# Antibody Fv design against an OmpR family response regulator

The target was the DNA-binding response OmpR family regulator of Salinibacter ruber.

Target sequence: MNDTQARILLIEGNEVHARATRNCLEKWHDVVLSSSVEEALDRFVPSDFDLLIIDWRLPGESGLSFAHDLQEGLGGEDLPIMMQTSEDRAKYVREAVEAGVDDYVVKPVRCETLRERVALLLEPSPACPQIAL

Starting Fv, with each chain numbered sequentially: VH: EVQLQESGPSLVKPSQTLSLTCSVTGDLDTIILLSWIRKFPGNKLEYMGYILFRGITDYHPSLKSRISITRDTSKNQHYLQLSSVTTEDTATYYCANLNFDYWGEGTLVTVSA VL: DIVLTQSPATLSVTPGDSVSLSCRASQSVEDELHWYQQKSHESPRLLIKYASTLESGIPSRFSGSGSGTDFTLSINSVETEDFGMYFCQQVDSLPLTFGGGTKLEIK

Predicted starting complex, target first:
């Protein structure tokens, strides 16, 4: 997709994992890193991005809490959200989906898989509402 | 409230692909994840997989090579395809929402020569 | 996969009896366990969610207890409409799994 470069906000507190994730995507997309929700919001507005990739566990506000805030109309209701985590339990998938998360990815993930999932999330949103239940 | 309804052929020949539709009506805001479940003769229930709003899927590992779950958001329909069926795939097939508080009525599919 | 073992496989009772159905998980599922009733020719009906929470619209004679690996569905004073199959389901880990069921039948 060289003709449709997206701008991706990656919020990840672990520097090694953040670089690895960016390395998987940066050939195709503009990947902006932040180490926390608070750092990202000091510099950027969520509507400036086409996709949020966020870790569940962060210093400060959690990825789940931030996903919930975006669904409450903090300027990011239409922003697709990929949650990353080391947890593979169904209860966490359910919690993330109920908070408005669009994909739940268990680390470690292969670069090819990550790129495929990112491409799916960057496709235009269907008309069906994305709402927290 | 939401209503779920399965439909499709009730008889499929071995080696063919089983194809079912789950139609969703009513309060569509309650469907953010849709699951497929089947019940075998002898009352054994098996979770098959789910699809999320944007098309991300997860499948039971035993079915992963044969199963495809898709959706058409313009029709409020979800689809199950199971390839290379055998008589062991004879079951009643259900769709259900994320919390399993809404289920379709189920549709019996018999795989027979 | 998490295996759920339900016992007994069949329970024969007279209306008015009180009964308990067991579900045991092969590893801890915390409280992430649901109970269903399925009558002949009907879809499963959610009775109890998260081990002990009664689903809206379900009669109070149904209750659930347990956590970790051992769970119980109790029916206080069985009524004629309660006969059928009962299943447990763990919702802790993928793939989601169901127990083999307990058939509640009239003696």
């Amino acid at each position: 997709m060289n003709d449709t470069q997206a701008r991706i906000l990656l919020i990840e507190g672990n520097e090694v994992h953040a670089r690895a994730t960016r390395n998987c995507l940066e050939k195709w997309h503009d990947v902006v890193l932040s180490s926390s929700v608070e750092e990202a919001l000091d510099r950027f507005v969520p509507s400036d991005f086409d996709l949020l990739i966020i870790d569940w566990r962060l210093p400060g506000e959690s990825g789940l809490s931030f996903a919930h805030d975006l669904q409450e109309g903090l300027g990011g209701e239409d922003l697709p959200i990929m949650m990353q985590t080391s947890e593979d339990r169904a209860k966490y998938v359910r919690e993330a989906v109920e908070a408005g998360v669009d994909d739940y990815v268990v680390k470690p993930v292969r670069c090819e898989t990550l790129r495929e999932r990112v491409a799916l999330l960057l496709e235009p949103s269907p008309a069906c509402p994305q709402i927290a239940l | 409230e939401v209503q779920l309804q399965e439909s499709g052929p009730s008889l499929v020949k071995p080696s063919q692909t089983l194809s079912l539709t789950c139609s969703v009506t009513g309060d569509l805001d309650t469907i953010i994840l849709l699951s497929w479940i089947r019940k075998f003769p002898g009352n054994k229930l098996e979770y098959m997989g789910y699809i999320l709003f944007r098309g991300i899927t997860d499948y039971h590992p035993s079915l992963k090579s044969r199963i495809s779950i898709t959706r058409d958001t313009s029709k409020n329909q979800h689809y199950l395809q199971l390839s290379s069926v055998t008589t062991e795939d004879t079951a009643t097939y259900y769709c259900a929402n994320l919390n399993f508080d809404y289920w379709g009525e189920g549709t019996l599919v018999t795989v027979s020569a | 996969d998490i295996v759920l073992t339900q016992s007994p496989a069949t329970l024969s009772v007279t209306p008015g009896d009180s009964v308990s159905l067991s579900c045991r998980a092969s590893q801890s599922v915390e409280d992430e366990l649901h109970w269903y009733q399925q009558k002949s020719h009907e879809s499963p009906r959610l009775l109890i969610k998260y081990a002990s929470t009664l689903e809206s619209g379900i009669p109070s004679r149904f209750s659930g207890s347990g956590s970790g690996t051992d769970f119980t569905l109790s029916i206080n004073s069985v009524e004629t409409e309660d006969f059928g199959m009962y299943f447990c389901q763990q919702v802790d880990s993928l793939p989601l799994t169901f127990g083999g069921g307990t058939k509640l039948e009239i003696k």

All structures and binding effects below were computed, and none was measured experimentally.

## Light CDR3 and heavy CDR2

Round 1 made the replacement light V91T in CDR3 of the starting design, the initial template. The valine had formed a hydrogen bond through its backbone with target R94. The replacement appeared to leave predicted affinity lower, and the template was kept. The threonine only grazed target A90, K91 and R94, and light E32 lost its salt bridge to target K91. A polar side chain of similar size may have shifted the loop in this setting.

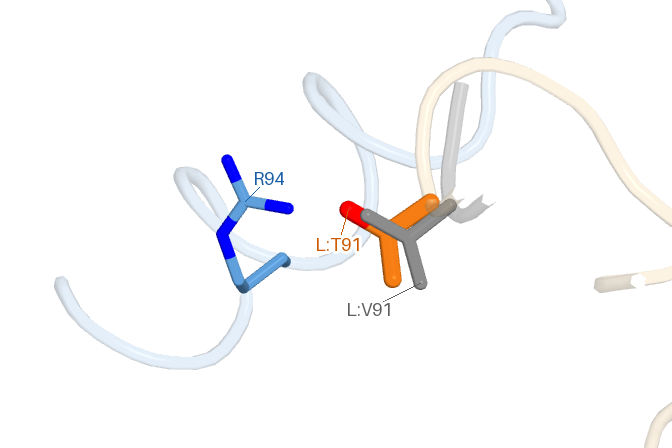
Light V91T beside target R94, with the old side chain gray, the new one orange and target residues blue, as in all close-ups. Only one of the repeated predictions is pictured each time, with dashes for its possible hydrogen bonds; a bond that most other predictions lack is treated as absent in the text.

Round 2 combined heavy D29Q/F53L/R54N. In CDR1, D29 had made no lasting contact. In CDR2, F53 had rested against target C128, while R54 had lain against target P80, D102 and L121 and formed a salt bridge with D102. The set was predicted to render the binder far less potent than the template and was dropped. No reliable binding pose emerged. Asparagine lacks the reach and charge of arginine, a plausible cause, although the three effects could not be separated.

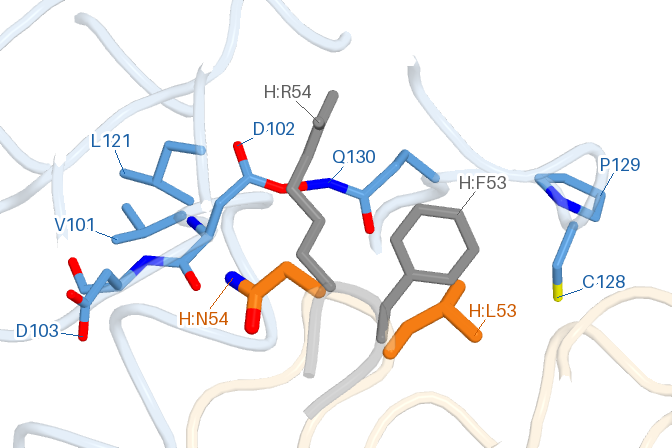
Heavy R54N/F53L laid onto the template's pose, near target D102, L121 and C128.

Round 3 tested heavy R54H alone, changing the arginine that had spanned target P80, D102 and L121. Modelled binding was far worse than that of the template, which stayed in place. The complex again could not be modelled with confidence. This replacement isolated the position and suggested that a short, largely neutral ring could not substitute for a long, flexible side chain with a charged tip.

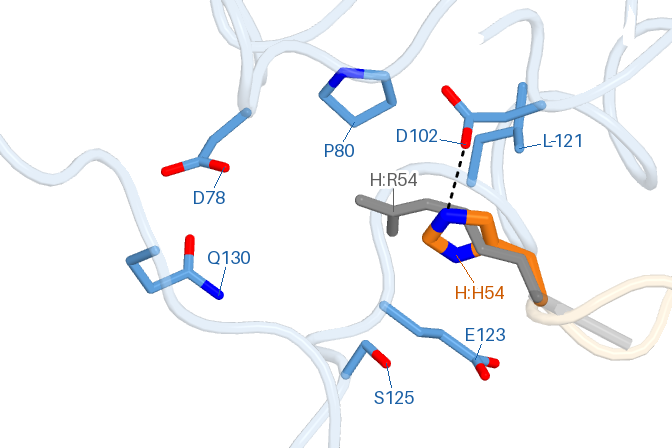
Heavy R54H with target P80, D102, L121 and nearby residues.

## The CDR3 loops and neighbouring positions

Round 4 paired heavy R54G with light E30W/D92M. Heavy R54 had contacted target P80, D102 and L121. Light E30, in CDR1, had formed salt bridges with target R89 and K91, and light D92, in CDR3, had paired with target R89 and bonded backbone to backbone with target A90. On this prediction, the replacements would make binding much weaker, so they were discarded. The variant had no dependable pose. Removing the arginine probably sufficed, though the loss of two acids facing basic target residues may have contributed.

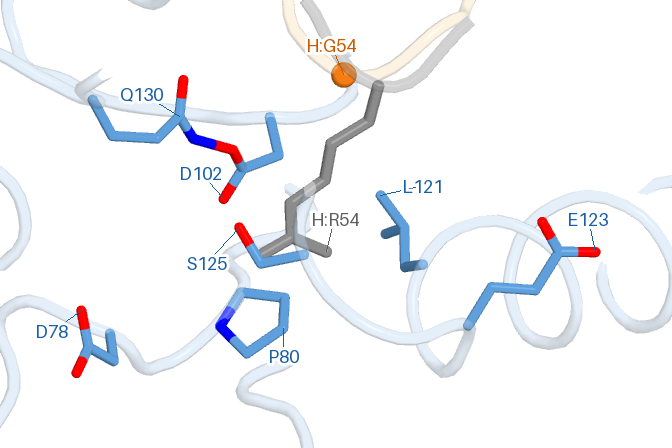
Heavy R54G laid onto the template's pose, near target P80, D102 and L121.

Round 5 introduced heavy F53V/L98G with light L96A. Heavy F53 had touched target C128, heavy L98 in CDR3 had leaned on target R94 and E98, and light L96 had only brushed target A90. Predicted affinity was severely compromised, and the template was retained. The binder could not be placed reliably. All three replacements shrank hydrophobic side chains, which may have removed both contact surface and support for the loops.

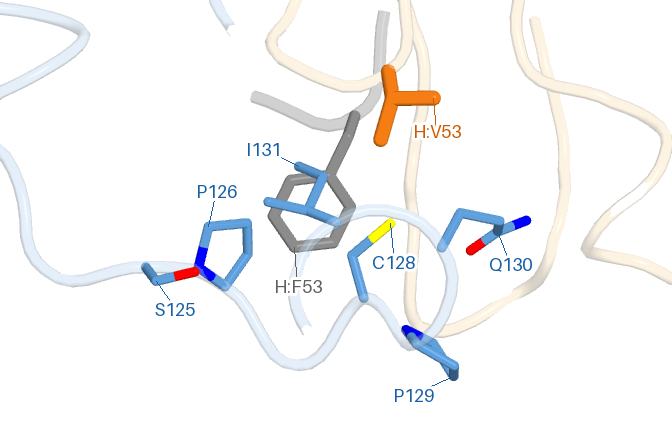
Heavy F53V beside target P126, C128 and adjacent residues.

Round 6 brought together heavy N99Y and light V91H/D92R, all in CDR3 loops. Heavy N99 had lain at the fringe of target R94 and E98. Light V91 had bonded through its backbone to target R94, and light D92 had engaged target R89 and A90. The combination seemed to leave computed affinity much lower and was set aside. No trustworthy complex resulted. An arginine facing target R89 and K91 could have been repelled, and the two new rings could have crowded the site.

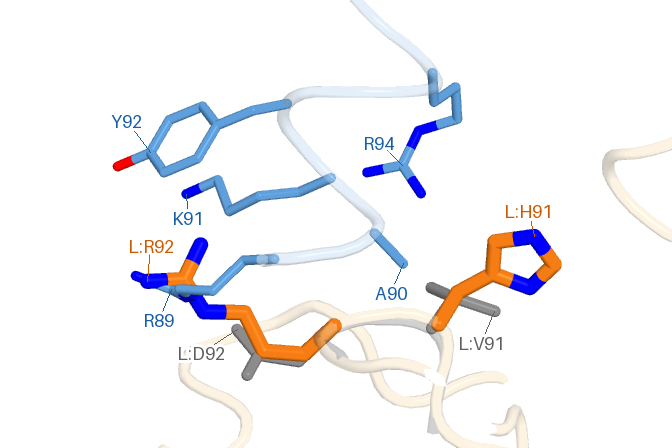
Light D92R/V91H laid onto the template's pose, near target R89, K91 and R94.

## Heavy CDR1 and CDR2 with light CDR3

Round 7 made three conservative replacements, heavy I32L/R54K and light D92E. Heavy I32, in CDR1, had contacted target V97 and E98, heavy R54 had reached target P80, D102 and L121, and light D92 had bound target R89 and A90. The predicted potency of the binder fell far below that of the template, which was kept.

Heavy L32 retained only target V97. Heavy K54 touched target D102 and hydrogen-bonded to target S125, but no longer met P80 or L121. Light E92 preserved the aspartate's interactions and added a backbone bond to target K91. Elsewhere, heavy T73 left target P126, and light E32 lost its salt bridge to target K91. The lysine was the likeliest culprit, suggesting that positive charge alone could not replace arginine's broad, flat tip.

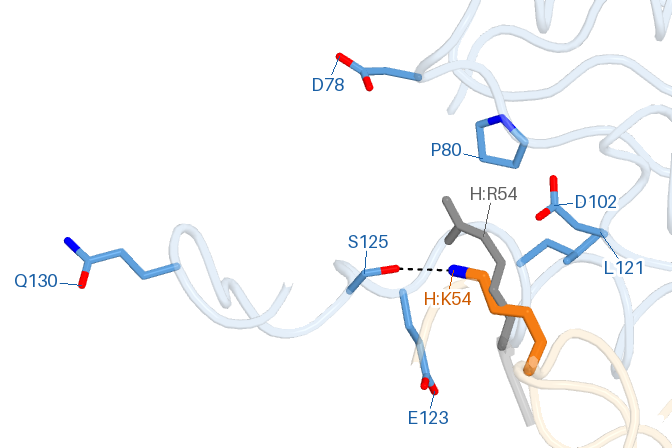
Heavy R54K among target P80, D102, L121 and S125.

Round 8 joined heavy T30N/F53K to light D92L. Heavy T30 had lacked a stable contact, heavy F53 had met target C128, and light D92 had held its salt bridge to target R89 and backbone bond to A90. Modelled binding was about on par with that of the template, and the replacements were not adopted. Heavy N30 stayed clear of the target, and heavy K53 only skimmed target A127. Light L92 lay against target R89 and K91 and formed backbone bonds with A90 and K91. Neither the phenyl ring nor the salt bridge appeared indispensable, although gains and losses may have cancelled.

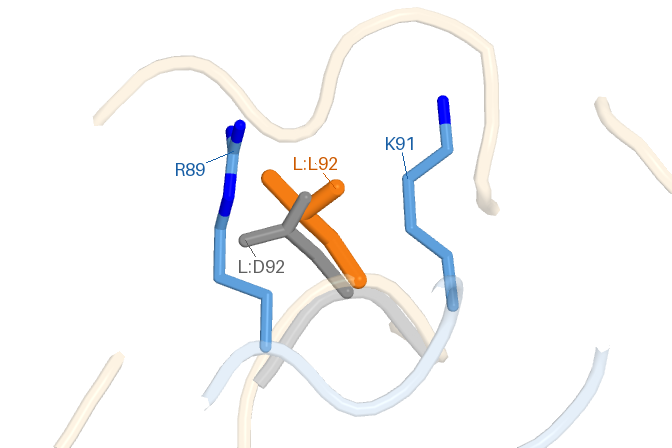
Light D92L beside target R89 and K91.

Round 9 examined heavy I56W with light V91D/L96W. Heavy I56, in CDR2, had sat against target D103, R117 and L120. Light V91 had bonded to target R94, and light L96 had been marginally in contact with target A90. The prediction was that this set would make binding far weaker, and it was dropped. The pose was too uncertain to assign contacts. Two tryptophans may have exceeded the available space, and the aspartate may have been costly to bury.

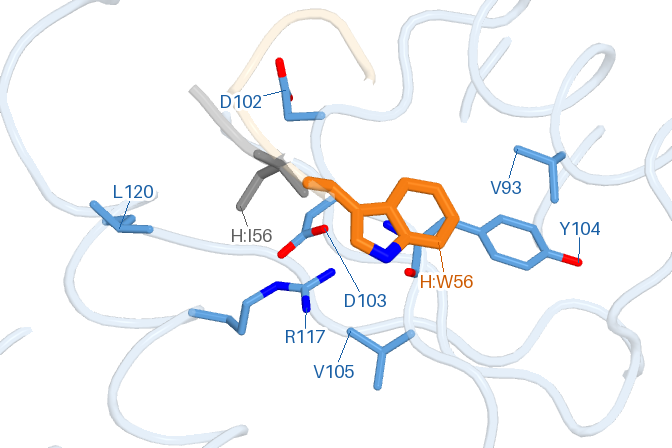
Heavy I56W near target D103, R117 and L120.

## The surface around target V93 and V97

Round 10 combined heavy I32R/L52F with light D92L. Heavy I32 had touched target V97 and E98, heavy L52 in CDR2 had touched only V97, and light D92 had engaged target R89 and A90. Predicted affinity was improved, and this variant became the template.

Heavy F52 extended across target V93, V97, D102 and D103. Heavy R32 kept contact with target V97, which heavy L33 and L98 now also met, and light L92 repeated its round 8 contacts. Since that leucine had previously been part of a neutral set, fuller coverage by the aromatic ring was a reasonable explanation, though no variant isolated it.

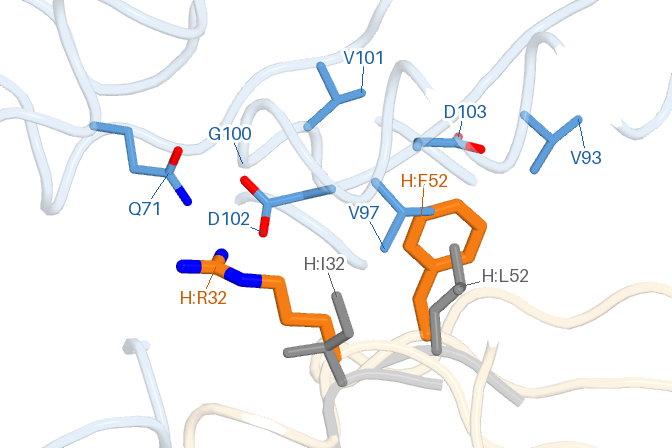
Heavy L52F/I32R with target V93, V97, D102 and D103.

Round 11 changed a single CDR3 residue, light L94F, whose leucine had rested on target A90. The replacement appeared to leave predicted affinity higher and was carried forward. The phenylalanine reached target V93 as well as A90. The added hydrophobic contact apparently outweighed the loss of the salt bridge between light E32 and target K91.

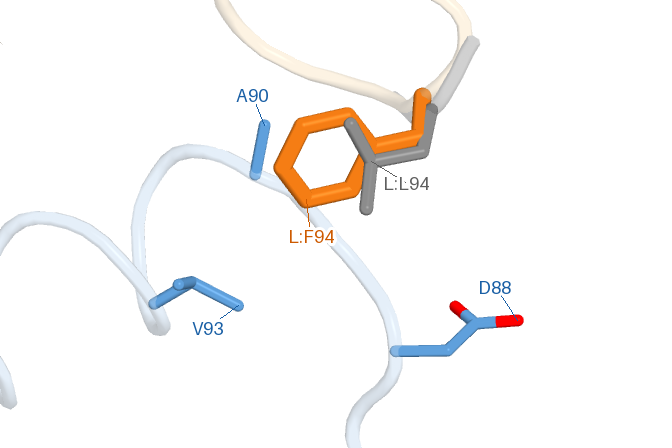
Light L94F beside target A90 and V93.

## The light-chain loops and heavy CDR2

Round 12 altered all three light-chain loops with E30V/Y50D/V91Y. Light E30 had formed salt bridges with target R89 and K91. Light Y50, in CDR2, had both lain against and hydrogen-bonded to target R94, which also bonded to the backbone of light V91. The set was predicted to render the binder less potent than the template and was not kept.

Light V30 made no persistent contact, while light D50 formed a salt bridge with target R94. Light Y91 touched target A90 and R94 and bonded to the backbone of K91. Light L92 lost its backbone bond to that lysine, and light E32 regained its salt bridge to it. The new interactions probably did not repay the loss of the glutamate at light 30 and the ring at light 50.

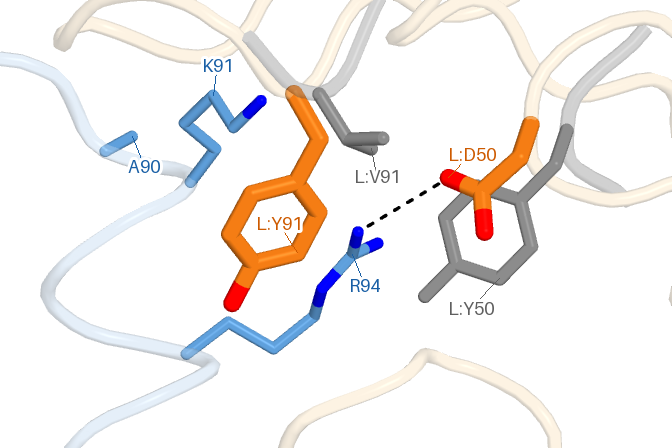
Light V91Y/Y50D near target A90, K91 and R94.

Round 13 combined heavy I56G with light V91T/S93E. Heavy I56 had contacted target D103, R117 and L120, light V91 had bonded to target R94, and light S93 had only grazed target R89 and A90. Modelled binding was far better than that of the template, and the variant took its place.

Heavy G56 made little contact, but the backbone of heavy T57 now bonded to target R117, heavy F52 reached target Y104, and heavy Y50 met target V93. Light T91 formed a backbone-to-backbone bond with target K91, and light E93 lay against target R89. Three interactions disappeared: heavy L33 with target V97, light L92 with target R89, and the salt bridge from heavy R54 to target D102. Glycine may have let CDR2 settle closer, and glutamate suited the basic surroundings, but neither was tested alone. Given round 1, the threonine either depended on its context or was offset by its partners.

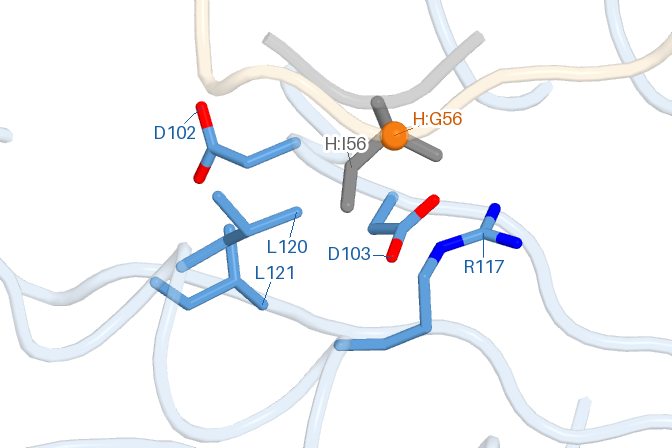
Heavy I56G near target D103, R117 and L120.

Round 14 made heavy Y50F/R54Q with light E32I. Heavy Y50, in CDR2, had touched target V93. Heavy R54 had lain against target P80, D102 and L121 and bonded to the L121 backbone. Light E32, in CDR1, had contacted target K91 and formed a salt bridge with R94. On this prediction, the replacements would make binding much weaker, and the template stood.

Heavy F50 nearly lost target V93, heavy Q54 retained only contact with D102 and L121, and light I32 met only K91. Framework residue heavy R71 lost its salt bridge to target E123. New hydrogen bonds from light T91 to target R94 apparently did not compensate for removing a hydroxyl and two charges.

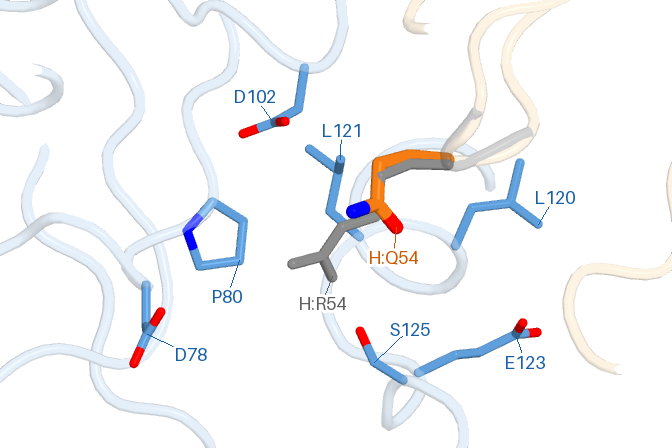
Heavy R54Q among target P80, D102 and L121.

## The interface as a whole

The best design came from round 13 and carried heavy I32R/L52F/I56G and light V91T/D92L/S93E/L94F. It had a confidently modelled interface and was predicted to bind far better than the starting Fv.

Final sequence: VH: EVQLQESGPSLVKPSQTLSLTCSVTGDLDTIRLLSWIRKFPGNKLEYMGYIFFRGGTDYHPSLKSRISITRDTSKNQHYLQLSSVTTEDTATYYCANLNFDYWGEGTLVTVSA VL: DIVLTQSPATLSVTPGDSVSLSCRASQSVEDELHWYQQKSHESPRLLIKYASTLESGIPSRFSGSGSGTDFTLSINSVETEDFGMYFCQQTLEFPLTFGGGTKLEIK

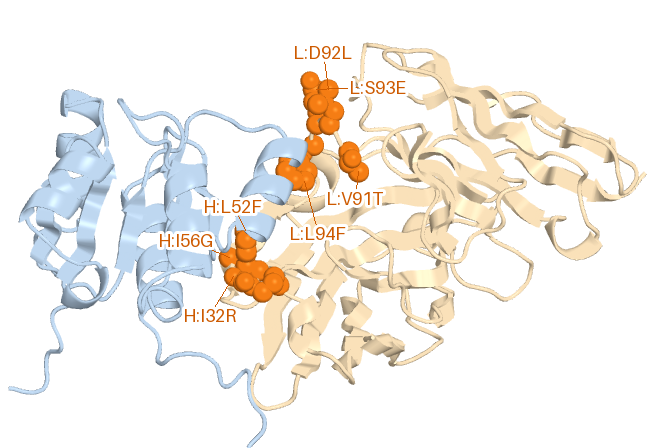
The final complex, with the target pale blue, the binder pale orange and side chains that differ from the start as orange spheres.

The predictions favored arginine at heavy 54, against target P80, D102 and L121. Every variant lacking it fared far worse, yet its salt bridge was dispensable, pointing to shape and hydrogen bonding. They also favored hydrophobic cover of target A90, V93 and V97, with phenylalanine at light 94 and, on less direct evidence, phenylalanine at heavy 52 and leucine at heavy 98.

Opposite target R89, K91 and R94, the preferred design had glutamates at light 30, 32 and 93, tyrosine at light 50, and backbone bonds from light 91 and 92, where leucine could replace the acid. Glycine suited heavy 56 in combination. Beyond replacing heavy R54, the changes to avoid, judged only from combined replacements, were tryptophan at heavy 56 or light 96, large or charged residues at light 91, arginine at light 92, and removal of the light CDR1 acids.